# Mutating a minibinder against the copper chaperone PCu(A)C

The target was the copper chaperone PCu(A)C: MNKMISSLMIVLSLSIITQACSMSHDTDNITVYNPWIRLAPPNAPALGAFMEIHNNSNHDIKLLSANASGYKRLELHKTEYKNGMMKMIKQDFMPILAHNKLVLKPGSWHIMMINPELVPSEEEDVIIELVFSNDLSKTLHAKVSKDNMMNHHEY

The starting minibinder: EDYAKKLAELEKSLSKDGAISLAEILQDIRDVFDFDINDPEDFEEFKKQAKMYYDFYKKIAKEKKEKKQ

Structure prediction before any mutation:
Amino acid sequence: MNKMISSLMIVLSLSIITQACSMSHDTDNITVYNPWIRLAPPNAPALGAFMEIHNNSNHDIKLLSANASGYKRLELHKTEYKNGMMKMIKQDFMPILAHNKLVLKPGSWHIMMINPELVPSEEEDVIIELVFSNDLSKTLHAKVSKDNMMNHHEY
Amino acid sequence: EDYAKKLAELEKSLSKDGAISLAEILQDIRDVFDFDINDPEDFEEFKKQAKMYYDFYKKIAKEKKEKKQ
């Protein structure tokens, strides 16, 4: 009697493990291209980070937050043209529609990296974690570059 | 006021050599500083930051050009 109950529990456990493996594929539907940070003077109080975020899924996705060790906080921003002036506007999230992309570039959507403990040098990699809706996350290596010289890296 | 003249002089000085895009420097400053260019105190801070970024990028651009030659 106990051996038959133990055998049933083992079969149930195998089924659960198989289902858990199937759940690990959702993060492959978001791809981040060419993450970079604009090179800034050693005493800069904030840095700008830029990238392309592609949503290859059938669902709208939101970028909710970003994190990086050694920074007080990261904020989501969009620079817009209003009343003859460019204005920086903090965003609660960035929308990335199904089968579409969002371009983070200077003067537009961007991530602001506030109060770096140490301003990184040219060619250094900074690790940025992006947190999306539906518990999706991506870890990126953003390269510090003086301008739009992009390396084609996918994350 | 002569703020428009000072801004135009800064833009001409920064663009004179063509080595660094002034538009990129100005956009980058605006993307990391929340300031009002019509406020004299904010404009002075903006000029200080723009000059600091220009001088830094000019140094880096000169070093890169020398390596390529």

All structures and binding effects described here were computed, so they are plausible estimates rather than measurements.

## Binder helices 2 and 3 and the loop between them

In design 1, D28->W + K64->V, the predicted bond with the target was weaker than in the incumbent, the best design so far and at this point the starting one. The binder's D28, on helix 2, had formed a salt bridge with the target's R38, while K64, on helix 3, had no stable partner. The variant could not be placed reliably. A bulky indole may have crowded R38, but the two mutations were not tested separately.

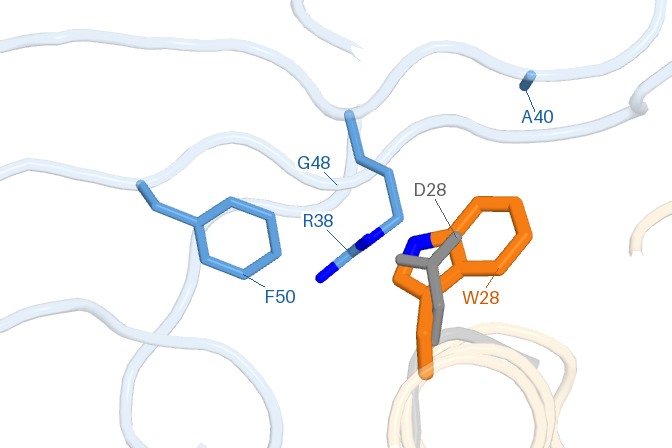
D28->W laid onto the earlier pose near target R38, A40, G48 and F50, with the old side chain gray, the new one orange and target residues blue. These views use one predicted model apiece and draw its polar contacts as dashes; the text counts only contacts that most of the models share.

Design 2, M52->F, was predicted to be a worse binder than the incumbent. M52, on helix 3, had only grazed the target's P41 and N43, and the variant's position was uncertain. A rigid aromatic ring may fit this edge less easily than an aliphatic chain.

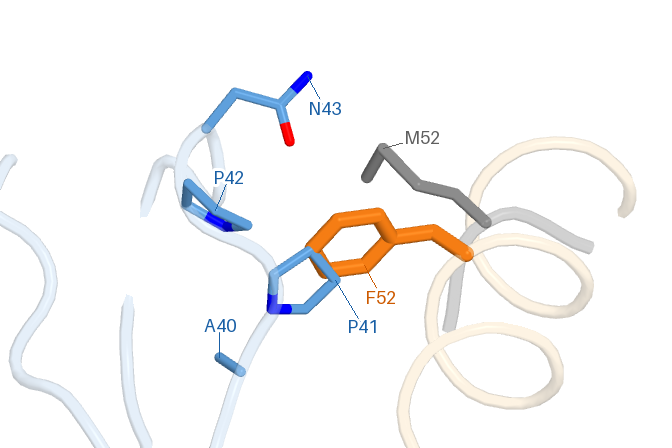
M52->F laid onto the earlier pose beside target A40, P41, P42 and N43.

With K64->Y, design 3, predicted binding held about level. The tyrosine just brushed the target's K146, apparently too lightly to matter, and the incumbent stayed.

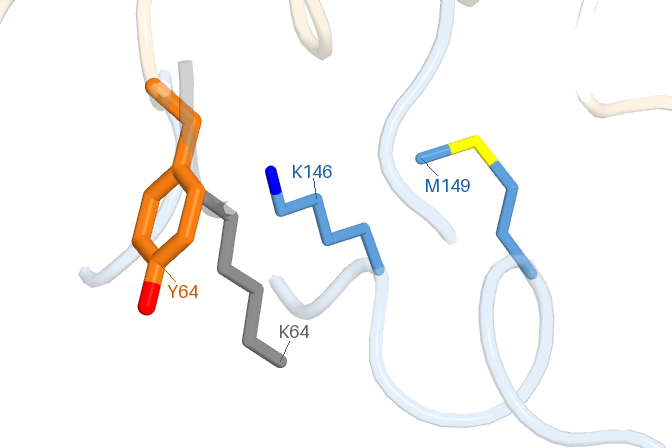
K64->Y near target K146 and M149.

For design 4, Y53->V, the computed verdict was strongly unfavorable. From helix 3, Y53 had rested against A40 and P41 in a target loop, and with valine no dependable pose emerged. Aromatic rings pack well against proline, and the short valine probably could not cover the same surface.

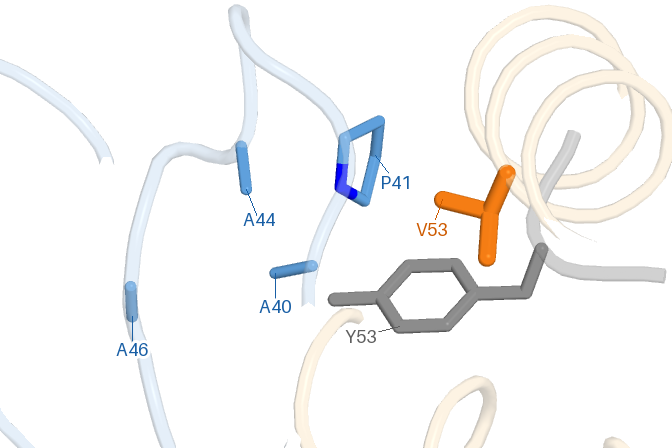
Y53->V beside target A40, P41, A44 and A46.

In design 5, V32->R, the modelled bond was weaker than the incumbent's. V32, in the binder loop after helix 2, had nestled against the target's A46 and L47. The variant's placement was unreliable, but a long, charged side chain would plausibly suit that nonpolar patch poorly.

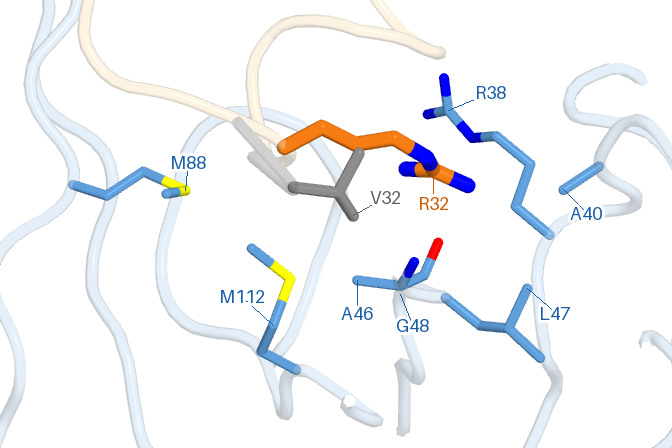
V32->R among target R38, A40, A46, L47, G48, M88 and M112.

Design 6, Q27->D + K64->T, was expected to bind less well than the incumbent. Q27, on helix 2, had lain against the target's G107, whereas K64 had no lasting contact. A shorter, charged aspartate may have lost that fit, though the uncertain pose and paired mutations left the cause open.

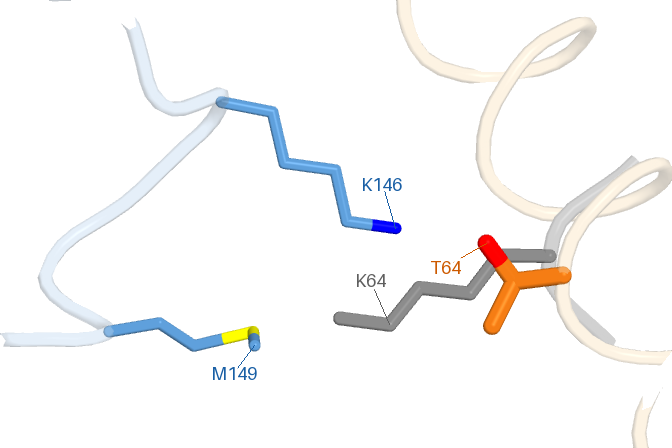
K64->T laid onto the earlier pose near target K146 and M149.

## Helix 3 and the target's L39–P42 loop

With Y53->G + F56->Y, design 7, predicted binding worsened sharply. The binder's Y53 and F56 had together covered the target's A40 and P41, with F56 also reaching L39 and P42. No trustworthy pose was found. Glycine removes a ring and tends to destabilize helices, making it the likelier cause, but the added hydroxyl at 56 could also have contributed.

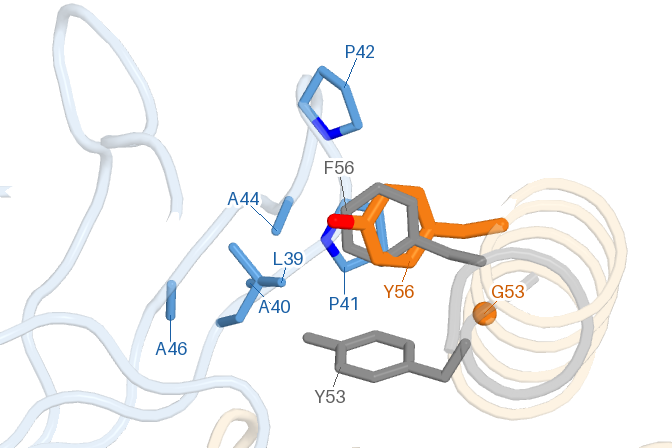
Y53->G + F56->Y beside target L39, A40, P41, P42, A44 and A46.

Design 8, Y53->E, drew a strongly unfavorable prediction. Glutamate put a charge where the ring had met the target's A40 and P41, and the binder's position again became doubtful. Nonpolar, minimal and charged replacements had now all fared badly, which pointed to the missing ring as the shared problem.

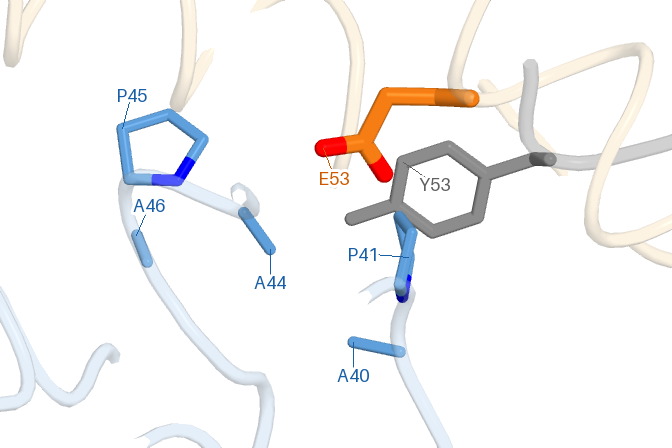
Y53->E beside target A40, P41, A44, P45 and A46.

In design 9, F56->W + A61->E, the predicted bond was about as strong as the incumbent's. Although the binder sat differently, W56 still covered the target's L39 through P42. E61 lost the slight touch alanine had made with the target's K146 and formed no stable salt bridge. A larger aromatic seemed tolerable at 56, but neither mutation was kept.

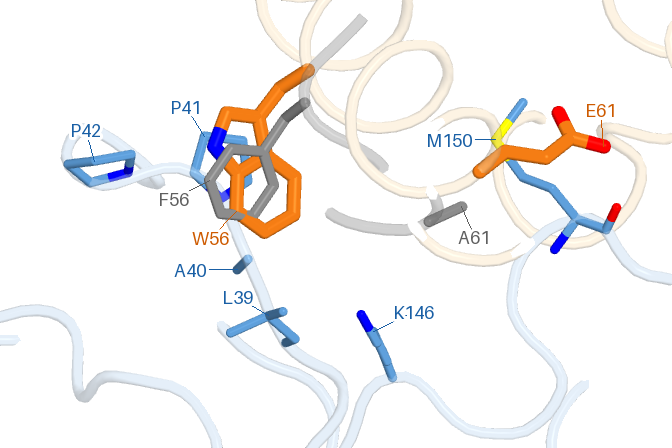
F56->W + A61->E near target L39, A40, P41, P42, K146 and M150.

Design 10, F56->V + K64->R, was a worse predicted binder than the incumbent and could not be positioned with confidence. K64 had no regular partner to lose, so suspicion fell on position 56, where valine was probably too small to span the target's L39–P42 loop.

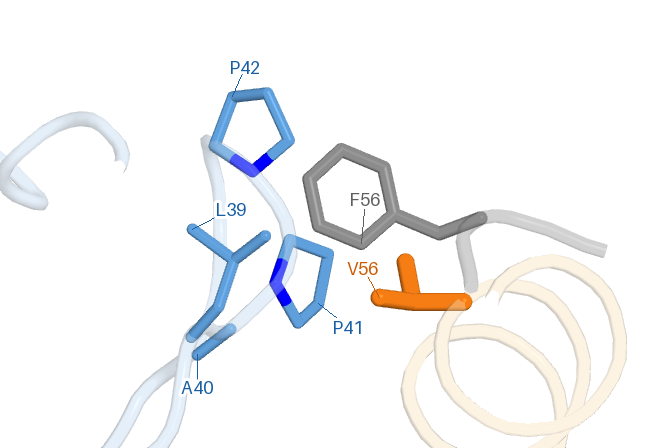
F56->V facing target L39, A40, P41 and P42.

## The binder's loop and the helices around it

With D28->A + D34->S, design 11, predicted binding improved greatly. A28 gave up the salt bridge and only skimmed the target's R38. In the binder's loop, D34 had leaned on the target's M88, and S34 now hydrogen-bonded to that residue's backbone. Elsewhere, the binder's Y3 met target Y81, its E24 paired with target K146, and its D31 reached target F50. Trimming side chains may have let the binder seat better, though neither mutation was tested alone. This design became the incumbent.

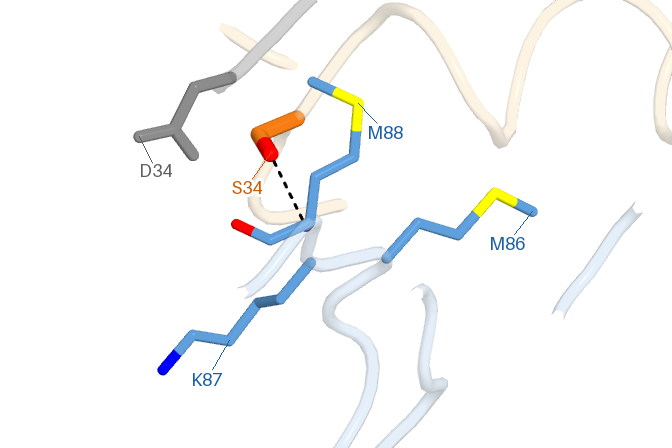
D34->S beside target M86, K87 and M88.

The computed verdict on design 12, D31->Y + V32->A, was strongly unfavorable. The binder's D31 had hydrogen-bonded to the target's T79, to the G107 backbone and, through its own backbone, to H110, while lying against F50, P106 and H110. V32 had covered target A46 and L47. In the altered pose, Y31 had no consistent partner and the A32 backbone bonded to target R73. The pair had apparently removed both a polar anchor and its nonpolar support.

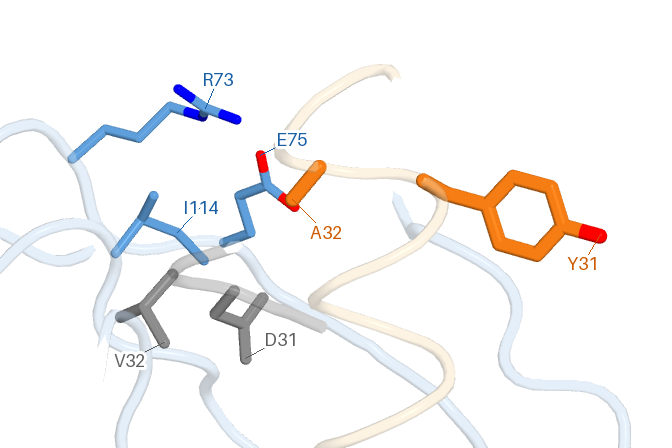
D31->Y + V32->A, with the old binder laid onto the new pose, near target R73, E75 and I114.

In design 13, I37->L, the predicted bond was stronger than the incumbent's. This binder loop residue kept its contact and backbone-to-backbone hydrogen bond with the target's G84, and added contact with M86. The binder's L26 also met M86, while its Y3 moved from target Y81 to N83 and hydrogen-bonded to the G84 backbone. Leucine branches farther from the backbone than isoleucine, which may have allowed a closer fit. The mutation joined the incumbent.

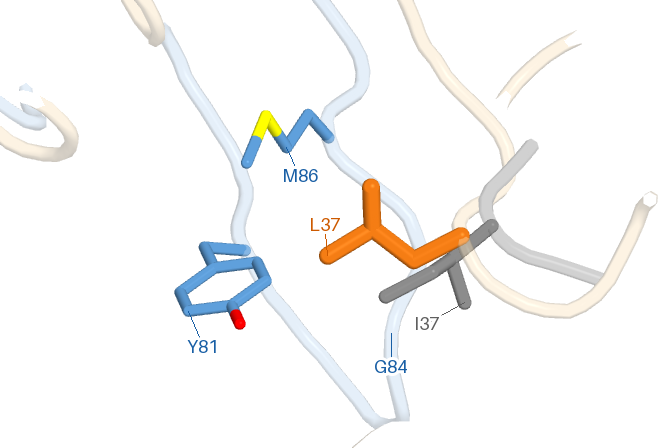
I37->L beside target Y81, G84 and M86.

Design 14, L7->V, was modelled as a worse binder than the incumbent. L7, on helix 1, had made only glancing contact with the target's Y81; valine lost it, and the pose changed. So light a contact hardly explained the result, and valine's poorer fit in helices may have mattered more.

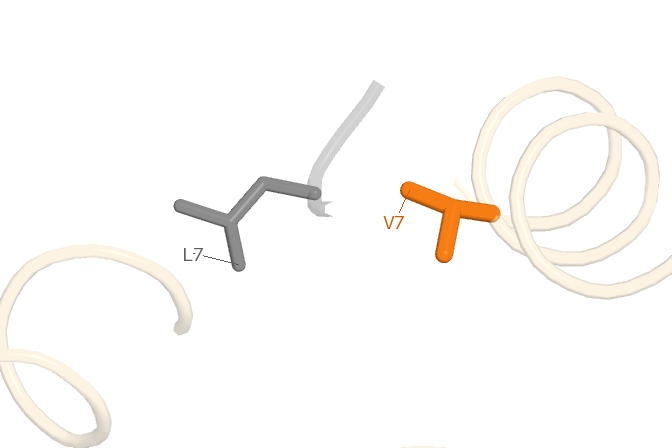
L7->V, with the old binder laid onto the new pose and no target residue close enough to draw.

With A28->Q + F46->W, design 15, predicted binding worsened sharply. The binder adopted another pose, in which Q28 lay against the target's M88, H110 and M112, far from alanine's light contact with R38 in sequence, and hydrogen-bonded to H110. On helix 3, W46 lost the contact phenylalanine had made with target M86. Either enlargement could have displaced the binder, and the new contacts evidently did not compensate.

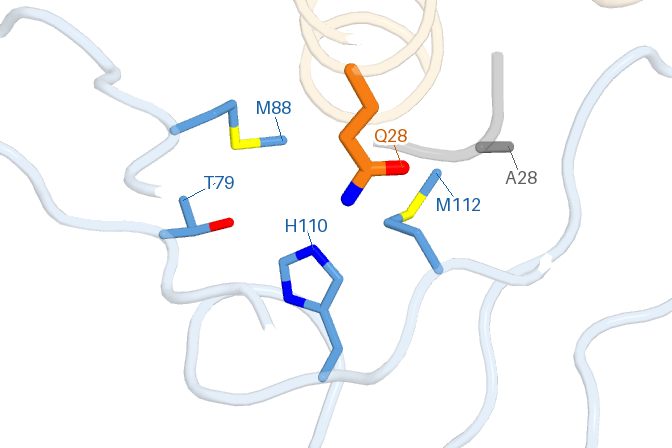
A28->Q, with the old binder laid onto the new pose, near target T79, M88, H110 and M112.

For design 16, S34->D + K65->L, the prediction was neutral, and the incumbent stayed. Aspartate kept serine's hydrogen bond to the target's M88 backbone, and position 65 on helix 3 had no stable target contact either way. Since restoring D34 seemed to cost little, D28->A was probably the main contributor in design 11.

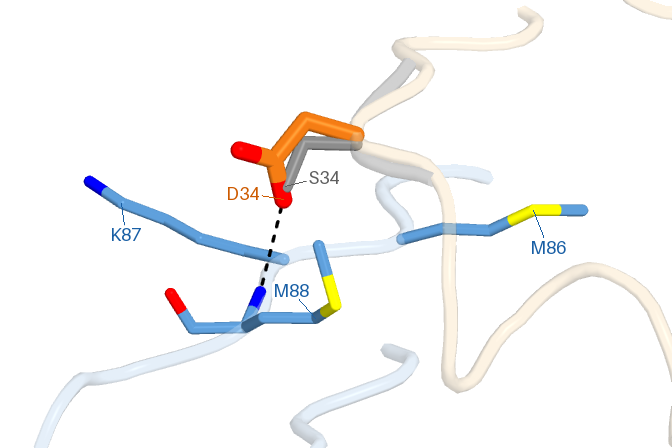
S34->D beside target M86, K87 and M88.

## Helices 2 and 3 from target L39 to M86

In design 17, A28->I + Y57->F, the modelled bond was far weaker than the incumbent's. I28 pressed against the target's R38, which alanine had only skimmed. F57, on helix 3, still touched target L39, but lacked the hydroxyl for a hydrogen bond to its backbone and lost contact with K146. The binder's Y3 also let go of target N83 and G84, and its D31 left F50. Crowding at 28, the missing hydroxyl or both could have been responsible.

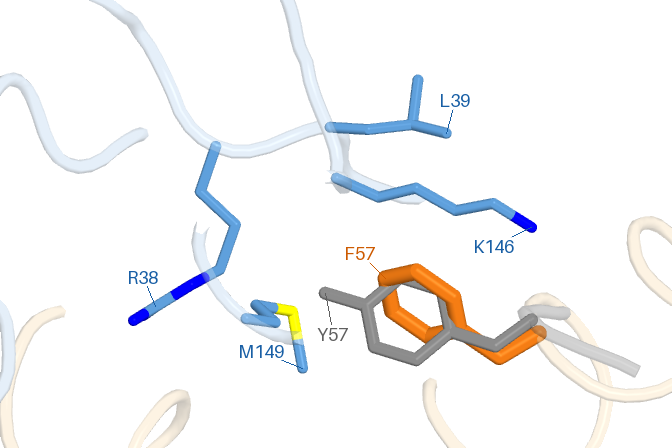
Y57->F near target R38, L39, K146 and M149.

Design 18, R30->M + K64->R, was predicted to bind about as well as the incumbent and was not carried forward. On helix 2, M30 lay against the target's T79 and G107 as arginine had, and its backbone hydrogen-bonded to T79. This suggested that a long side chain mattered more here than a charge. By now the binder's K64 formed a salt bridge with target E122, which arginine preserved.

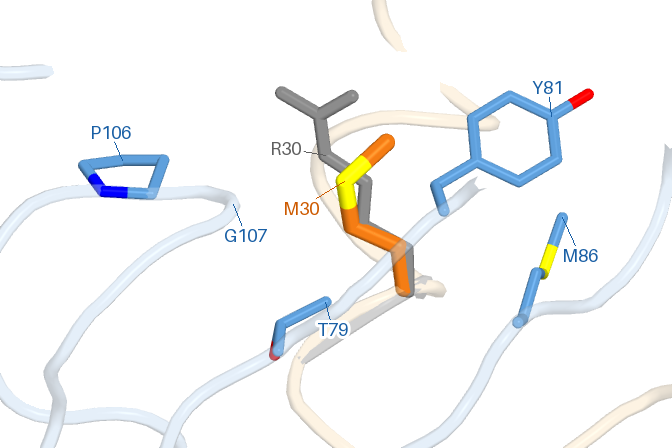
R30->M among target T79, Y81, M86, P106 and G107.

With L26->M + M52->I, design 19, predicted binding improved. On helix 2, M26 kept leucine's contact with the target's M86 and extended to Y81, plausibly thanks to its longer, flexible chain. I52 settled against target P41, which methionine had only grazed. The binder's L37 lost contact with M86, and its Y53 with A40. Both mutations added nonpolar packing, so neither could take sole credit, and both entered the incumbent.

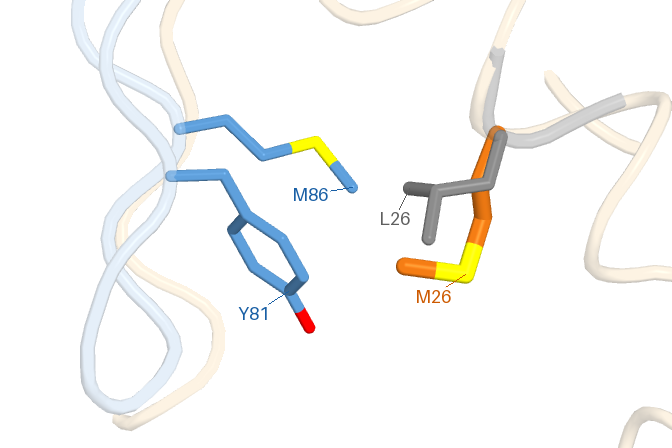
L26->M beside target Y81 and M86.

## The interface as a whole

Design 19 was the best overall. It carried L26->M + D28->A + D34->S + I37->L + M52->I and was predicted to bind far better than the start, with a confidently modelled interface.

Its sequence: EDYAKKLAELEKSLSKDGAISLAEIMQAIRDVFSFDLNDPEDFEEFKKQAKIYYDFYKKIAKEKKEKKQ

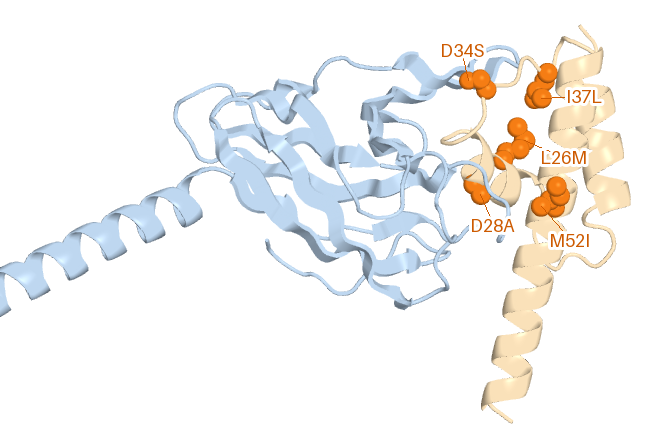
The whole final complex, with the target pale blue, the binder pale orange and side chains that differ from the start as orange spheres.

Against the target's L39–P42 loop, the predictions favored aromatic rings at binder positions 53 and 56, with aliphatic I52 and I60 alongside. They also supported keeping Y57, whose hydroxyl could bond to the target's L39 backbone.

At the center, the preferred designs kept the binder's D31 bonded to target T79, G107 and H110, with a compact, nonpolar V32 against target A46 and L47. Position 28 did best as alanine, even at the cost of a salt bridge, although it was never changed alone.

Along the target's Y81–M88 stretch, the predictions favored nonpolar M26, L37 and F46 on the binder, together with hydrogen bonds to the target backbone from Y3, F35, L37, N38 and either serine or aspartate at 34. Binder positions 30, 64 and 65 appeared more tolerant.

The predictions argued against removing the rings at binder positions 53 and 56, placing arginine at 32 or phenylalanine at 52, and shortening L7. With less certainty, because those mutations came in pairs, they also discouraged enlarging positions 28, 31 and 46.